Student: The target is flagellar assembly factor FliW from Campylobacter concisus: MIFSVKSPILGFEHIKTMELIELDKFFVKLASKDDETSFTMINPFALRSYEFDIPSYYEELMDIKESSQLRIYNIIVVALPLEKSTVNFVAPIVCNMDNMTLSQVVLDVTKYPQYGQAEMIENFIQK

The starting antibody Fv is: VH: QVQLVQSGAEVKKPGASVKVSCKAFGYTFTRFGMHWVRQAPGQGLEWVGWIKADNGKTNYAQKFQGRVTMTRDTSISTAYMELSRLRSDDTAVYYCARDDDFFDFLLIWGQGTMVTVSS VL: DIQMTQSPSSVSASVGDRVTIACRASESILRLLNWYQQRPGKAPQLLIYAASNLDSGVPSRFSGSGSGTDFTLTINSLQPEDFATYYCQQYFTDPRTFGGGTKLEIK

Co-folded model of the target and the binder:
């Protein structure tokens, strides 16, 4: 699936087109079509309760409506073992499946103090 | 607006086959999988399997492997489940249910089709 | 296959009561558990997905919790329309499996 980037991933503002590649039901790869950059992302709803309001700036950029079909992923820094990987919950990737647009949405950390920039996957797995 | 409409009730004898249809309205049929779930009278829910509407790939619960066939016709946005060699314990309401392509939950359910197997 | 065990199999409660329903998976399913409500003669309806997320339009008196193998559905301040059977369902792996159900009856 190929998306147009409406608000960039921080540090990668040159990337305008990305391909979403499903790896399994938990992990996806987001690959740049403009260079060799790629990101590994996780479905956050497998790990935790995850809820936020999308700021109106992003809703306008992506033409998000109440009926829009959205996907939400979070970029990870991969580690071994995989449970030590860290997840960026403060900057979700929001995909609008109706028009194939995506943005990195940066959340207000004062509104969402429960979300961290680098939380280990193992913190959400009960033993 | 989004809905699944199933074919009417069926009465069958042991050894026969039944084919239940599930017509989709109000969404892009090929974007989602279709699941089939059954419920015997007074009993719980039992998953039968799924079909991917775009490519026709299927996965069946082992209990039904060899007796169930799931198909779809993308030109009319319709999924089908055929169960062969019917037994009295196949008597149930059969539901179709559309998954969510991201959360993988069963959000949209058909009204159910009662299949009665009696001699 | 992952077995899902619900308890209790039935519960009798009064309007305004708090009801708790348990669901246990035979192995870890992370948070990949749904709760469905089924009213008599009706198809099931999604209540909660990914253990704790309420579906759109579900009243806030419903809540879900748990991860791994142990999960709970809680109904705070039970209402007359909550008489139904409740099912948990794992979607971690195929075959998808449901709990045996919990029938909620009014006293």
């Amino acid at each position: 699936m190929i998306f147009s980037v409406k608000s960039p991933i921080l540090g990668f503002e040159h990337i305008k087109t990305m391909e979403l590649i499903e790896l399994d039901k938990f992990f996806v790869k987001l690959a740049s079509k403009d260079d060799e950059t790629s990101f590994t992302m996780i479905n956050p709803f497998a790990l935790r309760s995850y809820e936020f309001d999308i700021p109106s700036y992003y809703e306008e950029l992506m033409d998000i409506k109440e009926s829009s079909q959205l996907r939400i992923y979070n970029i990870i820094v991969v580690a071994l073992p995989l449970e030590k990987s860290t997840v960026n919950f403060v900057a979700p990737i929001v995909c609008n499946m109706d028009n194939m647009t995506l943005s990195q949405v940066v959340l207000d950390v004062t509104k969402y103090p429960q979300y961290g920039q680098a939380e280990m996957i193992e913190n959400f797995i009960q033993k | 607006q989004v809905q699944l409409v199933q074919s009417g009730a069926e009465v069958k004898k042991p050894g026969a086959s039944v084919k239940v249809s599930c017509k989709a309205f109000g969404y892009t049929f090929t974007r989602f999988g279709m699941h089939w779930v059954r419920q015997a009278p007074g009993q719980g829910l039992e998953w039968v399997g799924w079909i991917k509407a775009d490519n026709g790939k299927t996965n069946y619960a082992q209990k039904f492997q060899g007796r169930v066939t799931m198909t779809r016709d993308t030109s009319i946005s319709t999924a089908y489940m055929e169960l062969s060699r019917l037994r009295s314990d196949d008597t149930a309401v059969y539901y179709c249910a559309r998954d969510d392509d991201f959360f993988d939950f069963l959000l949209i359910w058909g009204q159910g089709t009662m299949v009665t197997v009696s001699s | 296959d992952i077995q899902m065990t619900q308890s209790p199999s039935s519960v009798s409660a009064s309007v305004g009561d708090r009801v708790t329903i348990a669901c246990r998976a035979s192995e870890s399913i992370l948070r990949l558990l749904n709760w469905y409500q089924q009213r008599p003669g009706k198809a099931p309806q999604l209540l909660i997905y990914a253990a704790s997320n309420l579906d759109s339009g579900v009243p806030s008196r419903f809540s879900g919790s748990g991860s791994g193998t142990d999960f709970t559905l809680t109904i705070n301040s039970l209402q007359p329309e909550d008489f139904a059977t409740y099912y948990c369902q794992q979607y971690f792996t195929d075959p998808r499996t449901f709990g045996g159900g919990t029938k909620l009856e009014i006293k």

Tutor: All structures and binding effects here are computed predictions rather than laboratory measurements.

Student: Numbering each chain sequentially, how does binding shift, if at all, with heavy-chain F32T?

Tutor: It is predicted to shift downward. Phe32, in CDR-H1, only grazes target Gln69, and the threonine mutant cannot be placed reliably, so the contacts don't explain the loss.

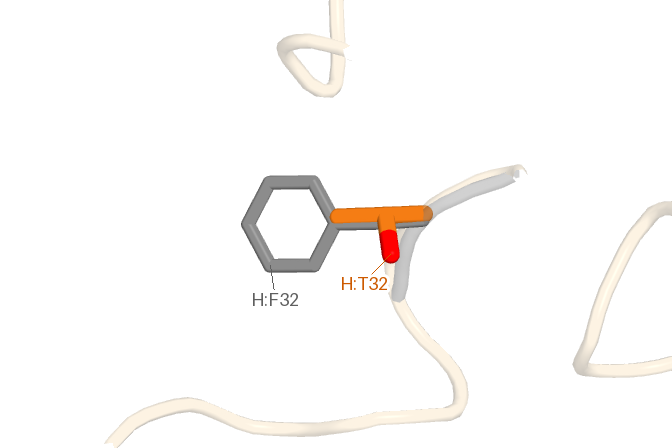
Heavy-chain F32T, with the old binder overlaid on the new pose, the old side chain gray and the new orange; target residues, blue in close-ups, are too distant to appear. Each close-up shows one of several predicted models, with close polar atoms joined by dashes; the description keeps to bonds found in a majority of the models.

Student: What does heavy-chain F103Y do to complex formation?

Tutor: Complex formation is predicted to be disfavoured. Phe103, in CDR-H3, rests against target Phe45. An added hydroxyl may be unwelcome at that nonpolar contact, though the mutant's pose is too uncertain to say.

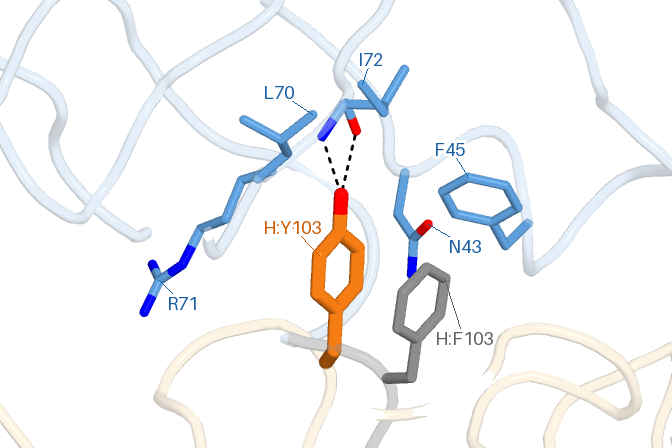
Heavy-chain F103Y with target Asn43, Phe45 and Arg71.

Student: Is heavy-chain F102Y a gain, a loss or neutral?

Tutor: A predicted gain, making it the best design so far. Phe102, in CDR-H3, lies against target Asn43, Phe45, Arg71 and Tyr73. Tyrosine keeps that packing, extends it to target Ile72, and adds hydrogen bonds to Asn43 and the Ile72 backbone. The site seems to suit a ring with a polar tip, enough to outweigh a lost backbone hydrogen bond between light-chain Arg31 and target Ala46.

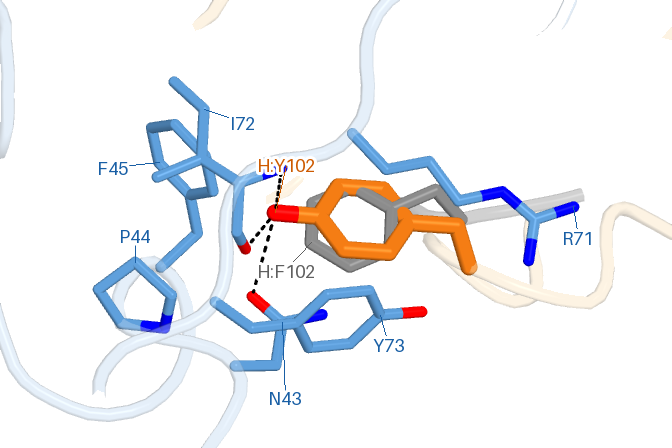
Heavy-chain F102Y with target Asn43, Phe45, Arg71, Ile72 and Tyr73.

Student: Would heavy-chain G33S be a step backward?

Tutor: No, the prediction is more like standing still, so glycine stays. Neither residue at this CDR-H1 position holds a steady target contact, and new light-chain contacts with target Phe45 and Lys127 bring no clear benefit.

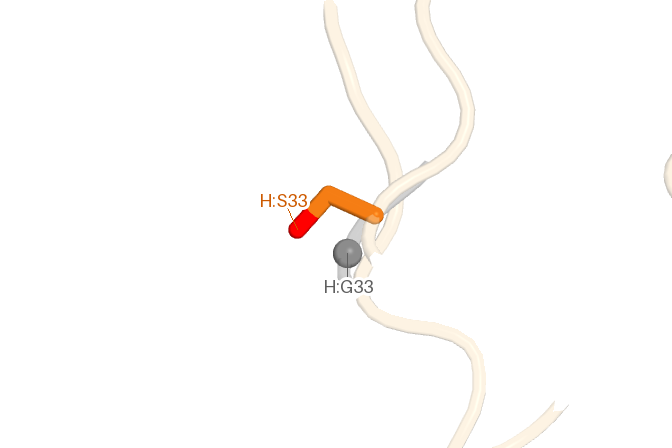
Heavy-chain G33S, with no target residue near enough to draw.

Student: How does heavy-chain F103L look for binding?

Tutor: Unremarkable, with predicted binding about unchanged. Leucine takes over the ring's contact with target Phe45, suggesting that a nonpolar side chain suffices. The light chain picks up contacts, while heavy-chain Tyr102 loses a hydrogen bond to target Asn43. Phe103 stays.

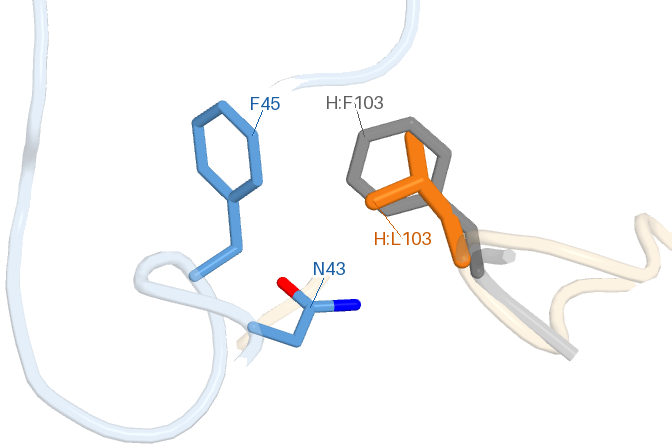
Heavy-chain F103L with target Asn43 and Phe45.

Student: Which way, if any, does light-chain R31Y move binding?

Tutor: Downward, by prediction. Arg31, in CDR-L1, lies along target Ala46, Arg48 and Ser49. Tyrosine trades Ala46 for target Leu47, and heavy-chain Tyr102 loses its backbone hydrogen bond to target Asn43. A rigid ring may follow this surface less well than flexible arginine.

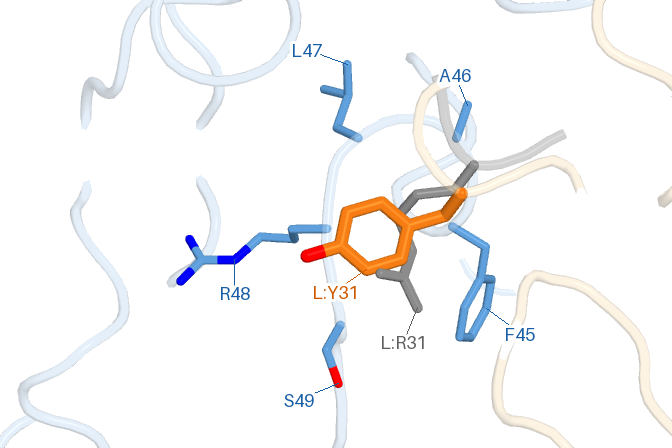
Light-chain R31Y with target residues Phe45 through Ser49.

Student: Predict the effect of light-chain F92D on complex formation.

Tutor: It is expected to be disfavoured. Phe92, in CDR-L3, packs against target Phe26 and makes a backbone hydrogen bond to target Lys25. Aspartate keeps that bond and adds a salt bridge to Lys25, but gives up the packing. The salt bridge from heavy-chain Asp101 to target Arg71 also goes, amid other rearrangements. The new charge pair apparently cannot repay those losses.

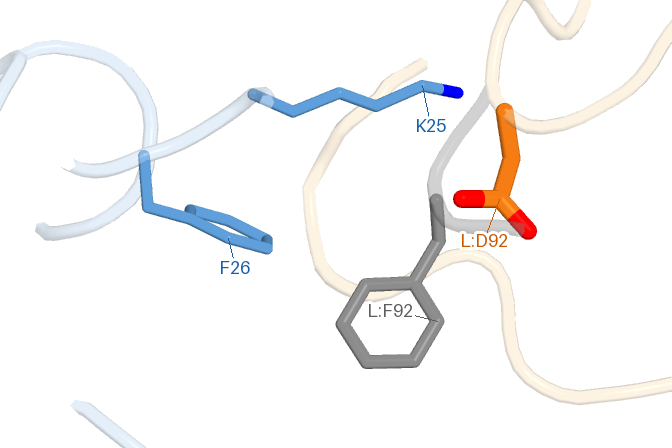
Light-chain F92D with target Lys25 and Phe26.

Student: How would you label heavy-chain D101E: gain, loss or neutral?

Tutor: Neutral, as modelled, so aspartate stays. Asp101, in CDR-H3, forms a salt bridge with target Arg71 but sits near the negatively charged target Glu22. The longer glutamate adds packing against Glu22 while keeping both the attraction and the repulsion, which probably leaves the balance intact.

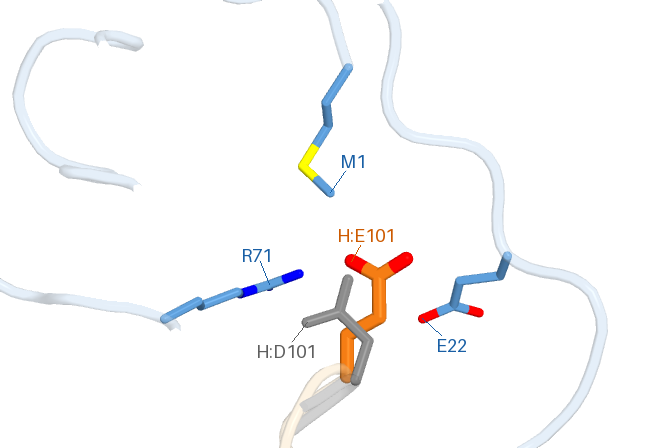
Heavy-chain D101E with target Met1, Glu22 and Arg71.

Student: Would light-chain R31S set this binder back?

Tutor: Yes, predicted binding worsens greatly. Arginine's packing along target Ala46, Arg48 and Ser49 gives way to a faint brush with Ala46 and Leu47. Serine seems too short to cover this stretch, which would also explain why the bulkier tyrosine costs less.

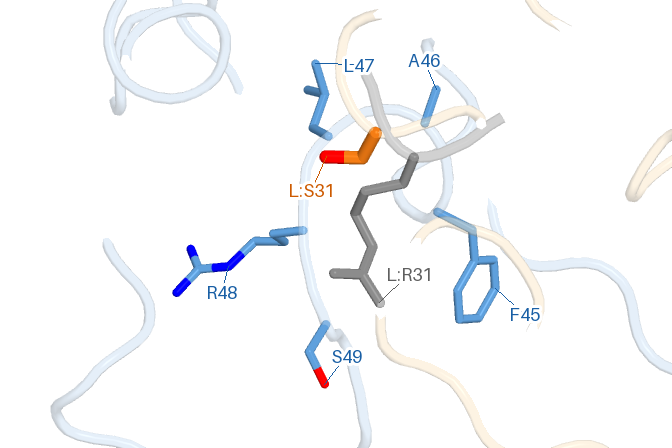
Light-chain R31S with target residues Phe45 through Ser49.

Student: How does light-chain F92Y look?

Tutor: Much the same in predicted binding, so Phe92 stays. Tyrosine preserves both the packing against target Phe26 and the backbone hydrogen bond to target Lys25. Set beside the aspartate mutant, this suggests that the ring matters and the hydroxyl adds little.

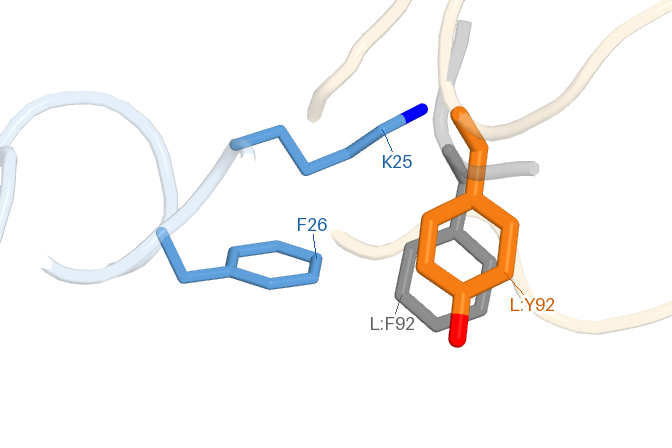
Light-chain F92Y with target Lys25 and Phe26.

Student: Can you tell me whether binding shifts with heavy-chain Y102Q?

Tutor: The computed shift is downward. Glutamine still hydrogen-bonds to target Asn43 and the Ile72 backbone, and still touches target Phe45, Arg71 and Tyr73. However, it loses tyrosine's packing and backbone hydrogen bond with Asn43. Polar groups alone seem insufficient; a broad ring probably fills the site better.

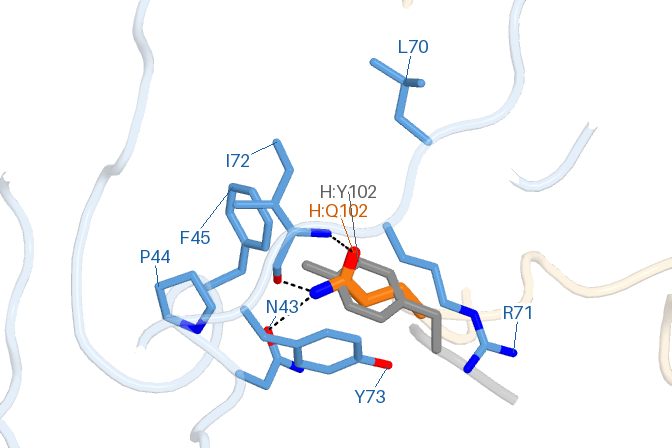
Heavy-chain Y102Q with target Asn43, Phe45, Arg71, Ile72 and Tyr73.

Student: What is the outlook for complex formation with light-chain Y91P?

Tutor: It is predicted to be slightly favoured, and this becomes the best design so far. Both residues at this CDR-L3 position make a backbone hydrogen bond to target Lys25. Elsewhere, heavy-chain Arg31 no longer sits near the like-charged target Arg71, but hydrogen bonds from heavy-chain Tyr102 to target Asn43 and from light-chain Phe92 to Lys25 disappear. Proline may stiffen the loop usefully, though the contacts don't settle the cause.

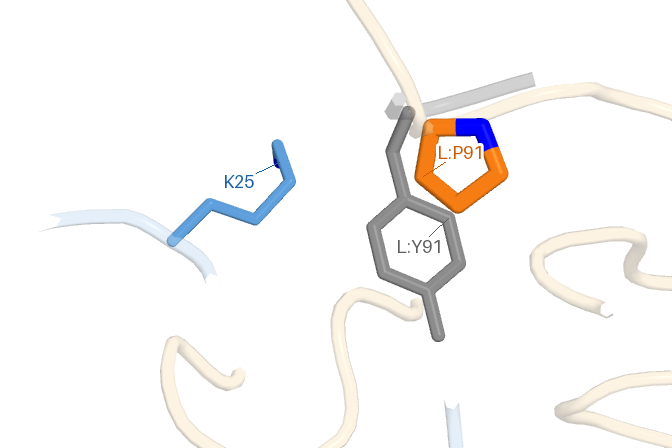
Light-chain Y91P with target Lys25.

Student: With that proline in place, is heavy-chain F103L a gain, a loss or neutral?

Tutor: Neutral again in the prediction. Leucine meets target Phe45 as phenylalanine does, and extra light-chain contacts with target Ala46 and Arg48 make no evident difference. The substitution is not carried forward.

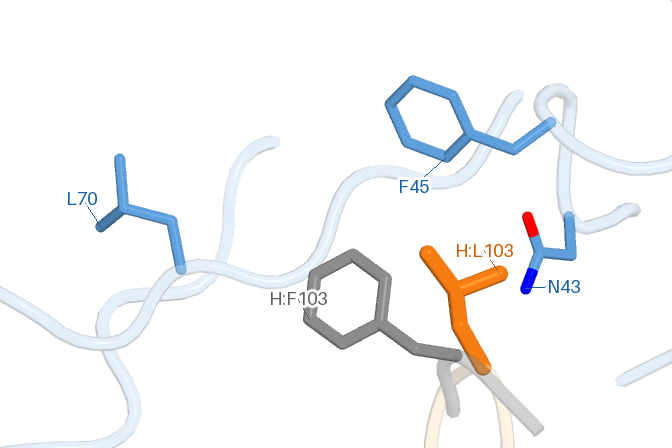
Heavy-chain F103L with target Asn43, Phe45 and Leu70.

Student: Would heavy-chain D101S be a step backward?

Tutor: No, a slight predicted step forward, giving the best design so far. By this stage Asp101 lacks its salt bridge with target Arg71 but remains near target Glu22. Serine hydrogen-bonds to Glu22 instead, plausibly turning a repulsion into a modest attraction.

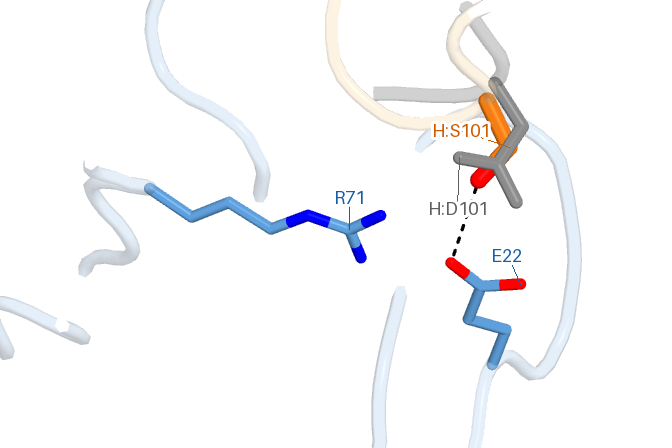
Heavy-chain D101S with target Glu22 and Arg71.

Student: How does heavy-chain D104G look for binding?

Tutor: Poor; predicted binding deteriorates. Asp104, in CDR-H3, forms a salt bridge with target Lys25, whereas glycine makes no lasting contact. Neighbouring heavy-chain residues gain contacts, but the light chain loses some packing against target Phe26, Phe45 and Ala46. The missing charge pair is a likely cause, perhaps along with a looser loop.

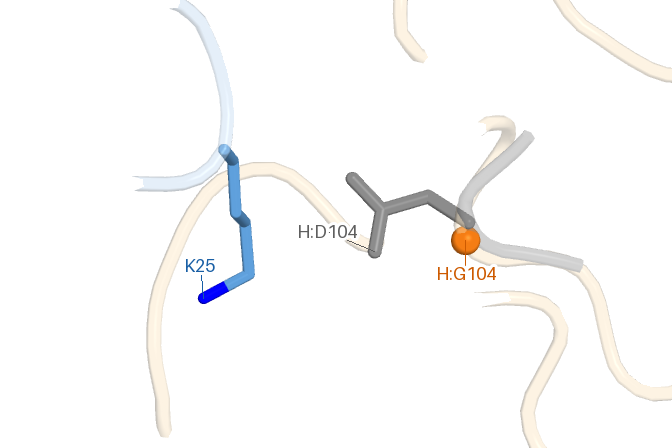
Heavy-chain D104G with target Lys25.

Student: Which design comes out best overall?

Tutor: The one with heavy-chain D101S/F102Y and light-chain Y91P. It is predicted to bind far better than the start, with moderate confidence in its modelled interface.

Its sequence is: VH: QVQLVQSGAEVKKPGASVKVSCKAFGYTFTRFGMHWVRQAPGQGLEWVGWIKADNGKTNYAQKFQGRVTMTRDTSISTAYMELSRLRSDDTAVYYCARDDSYFDFLLIWGQGTMVTVSS VL: DIQMTQSPSSVSASVGDRVTIACRASESILRLLNWYQQRPGKAPQLLIYAASNLDSGVPSRFSGSGSGTDFTLTINSLQPEDFATYYCQQPFTDPRTFGGGTKLEIK

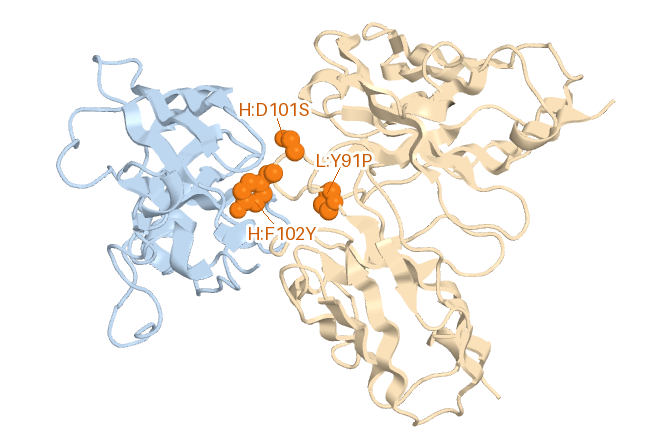
The whole final complex, with the target pale blue, the binder pale orange and the side chains that differ from the start as orange spheres.

Student: So what does this target want from a binder?

Tutor: On the heavy chain, the predictions favour tyrosine at 102, combining packing around target Phe45, Arg71 and Tyr73 with hydrogen bonds to Asn43 and Ile72. They also favour an acid at 104 for target Lys25 and, slightly, a small neutral hydrogen-bonding residue at 101 beside target Glu22. Position 103 accepts nonpolar phenylalanine or leucine.

On the light chain, they favour a long arginine at 31 along target Ala46 to Ser49, an aromatic ring at 92 against target Phe26 and, slightly, proline at 91.

They argue against shortening light-chain Arg31 above all, and against replacing it with tyrosine. Other changes to avoid are trading the rings at heavy-chain 32 and 102 or light-chain 92 for smaller polar side chains, adding a hydroxyl to heavy-chain Phe103, and removing the acid at heavy-chain 104.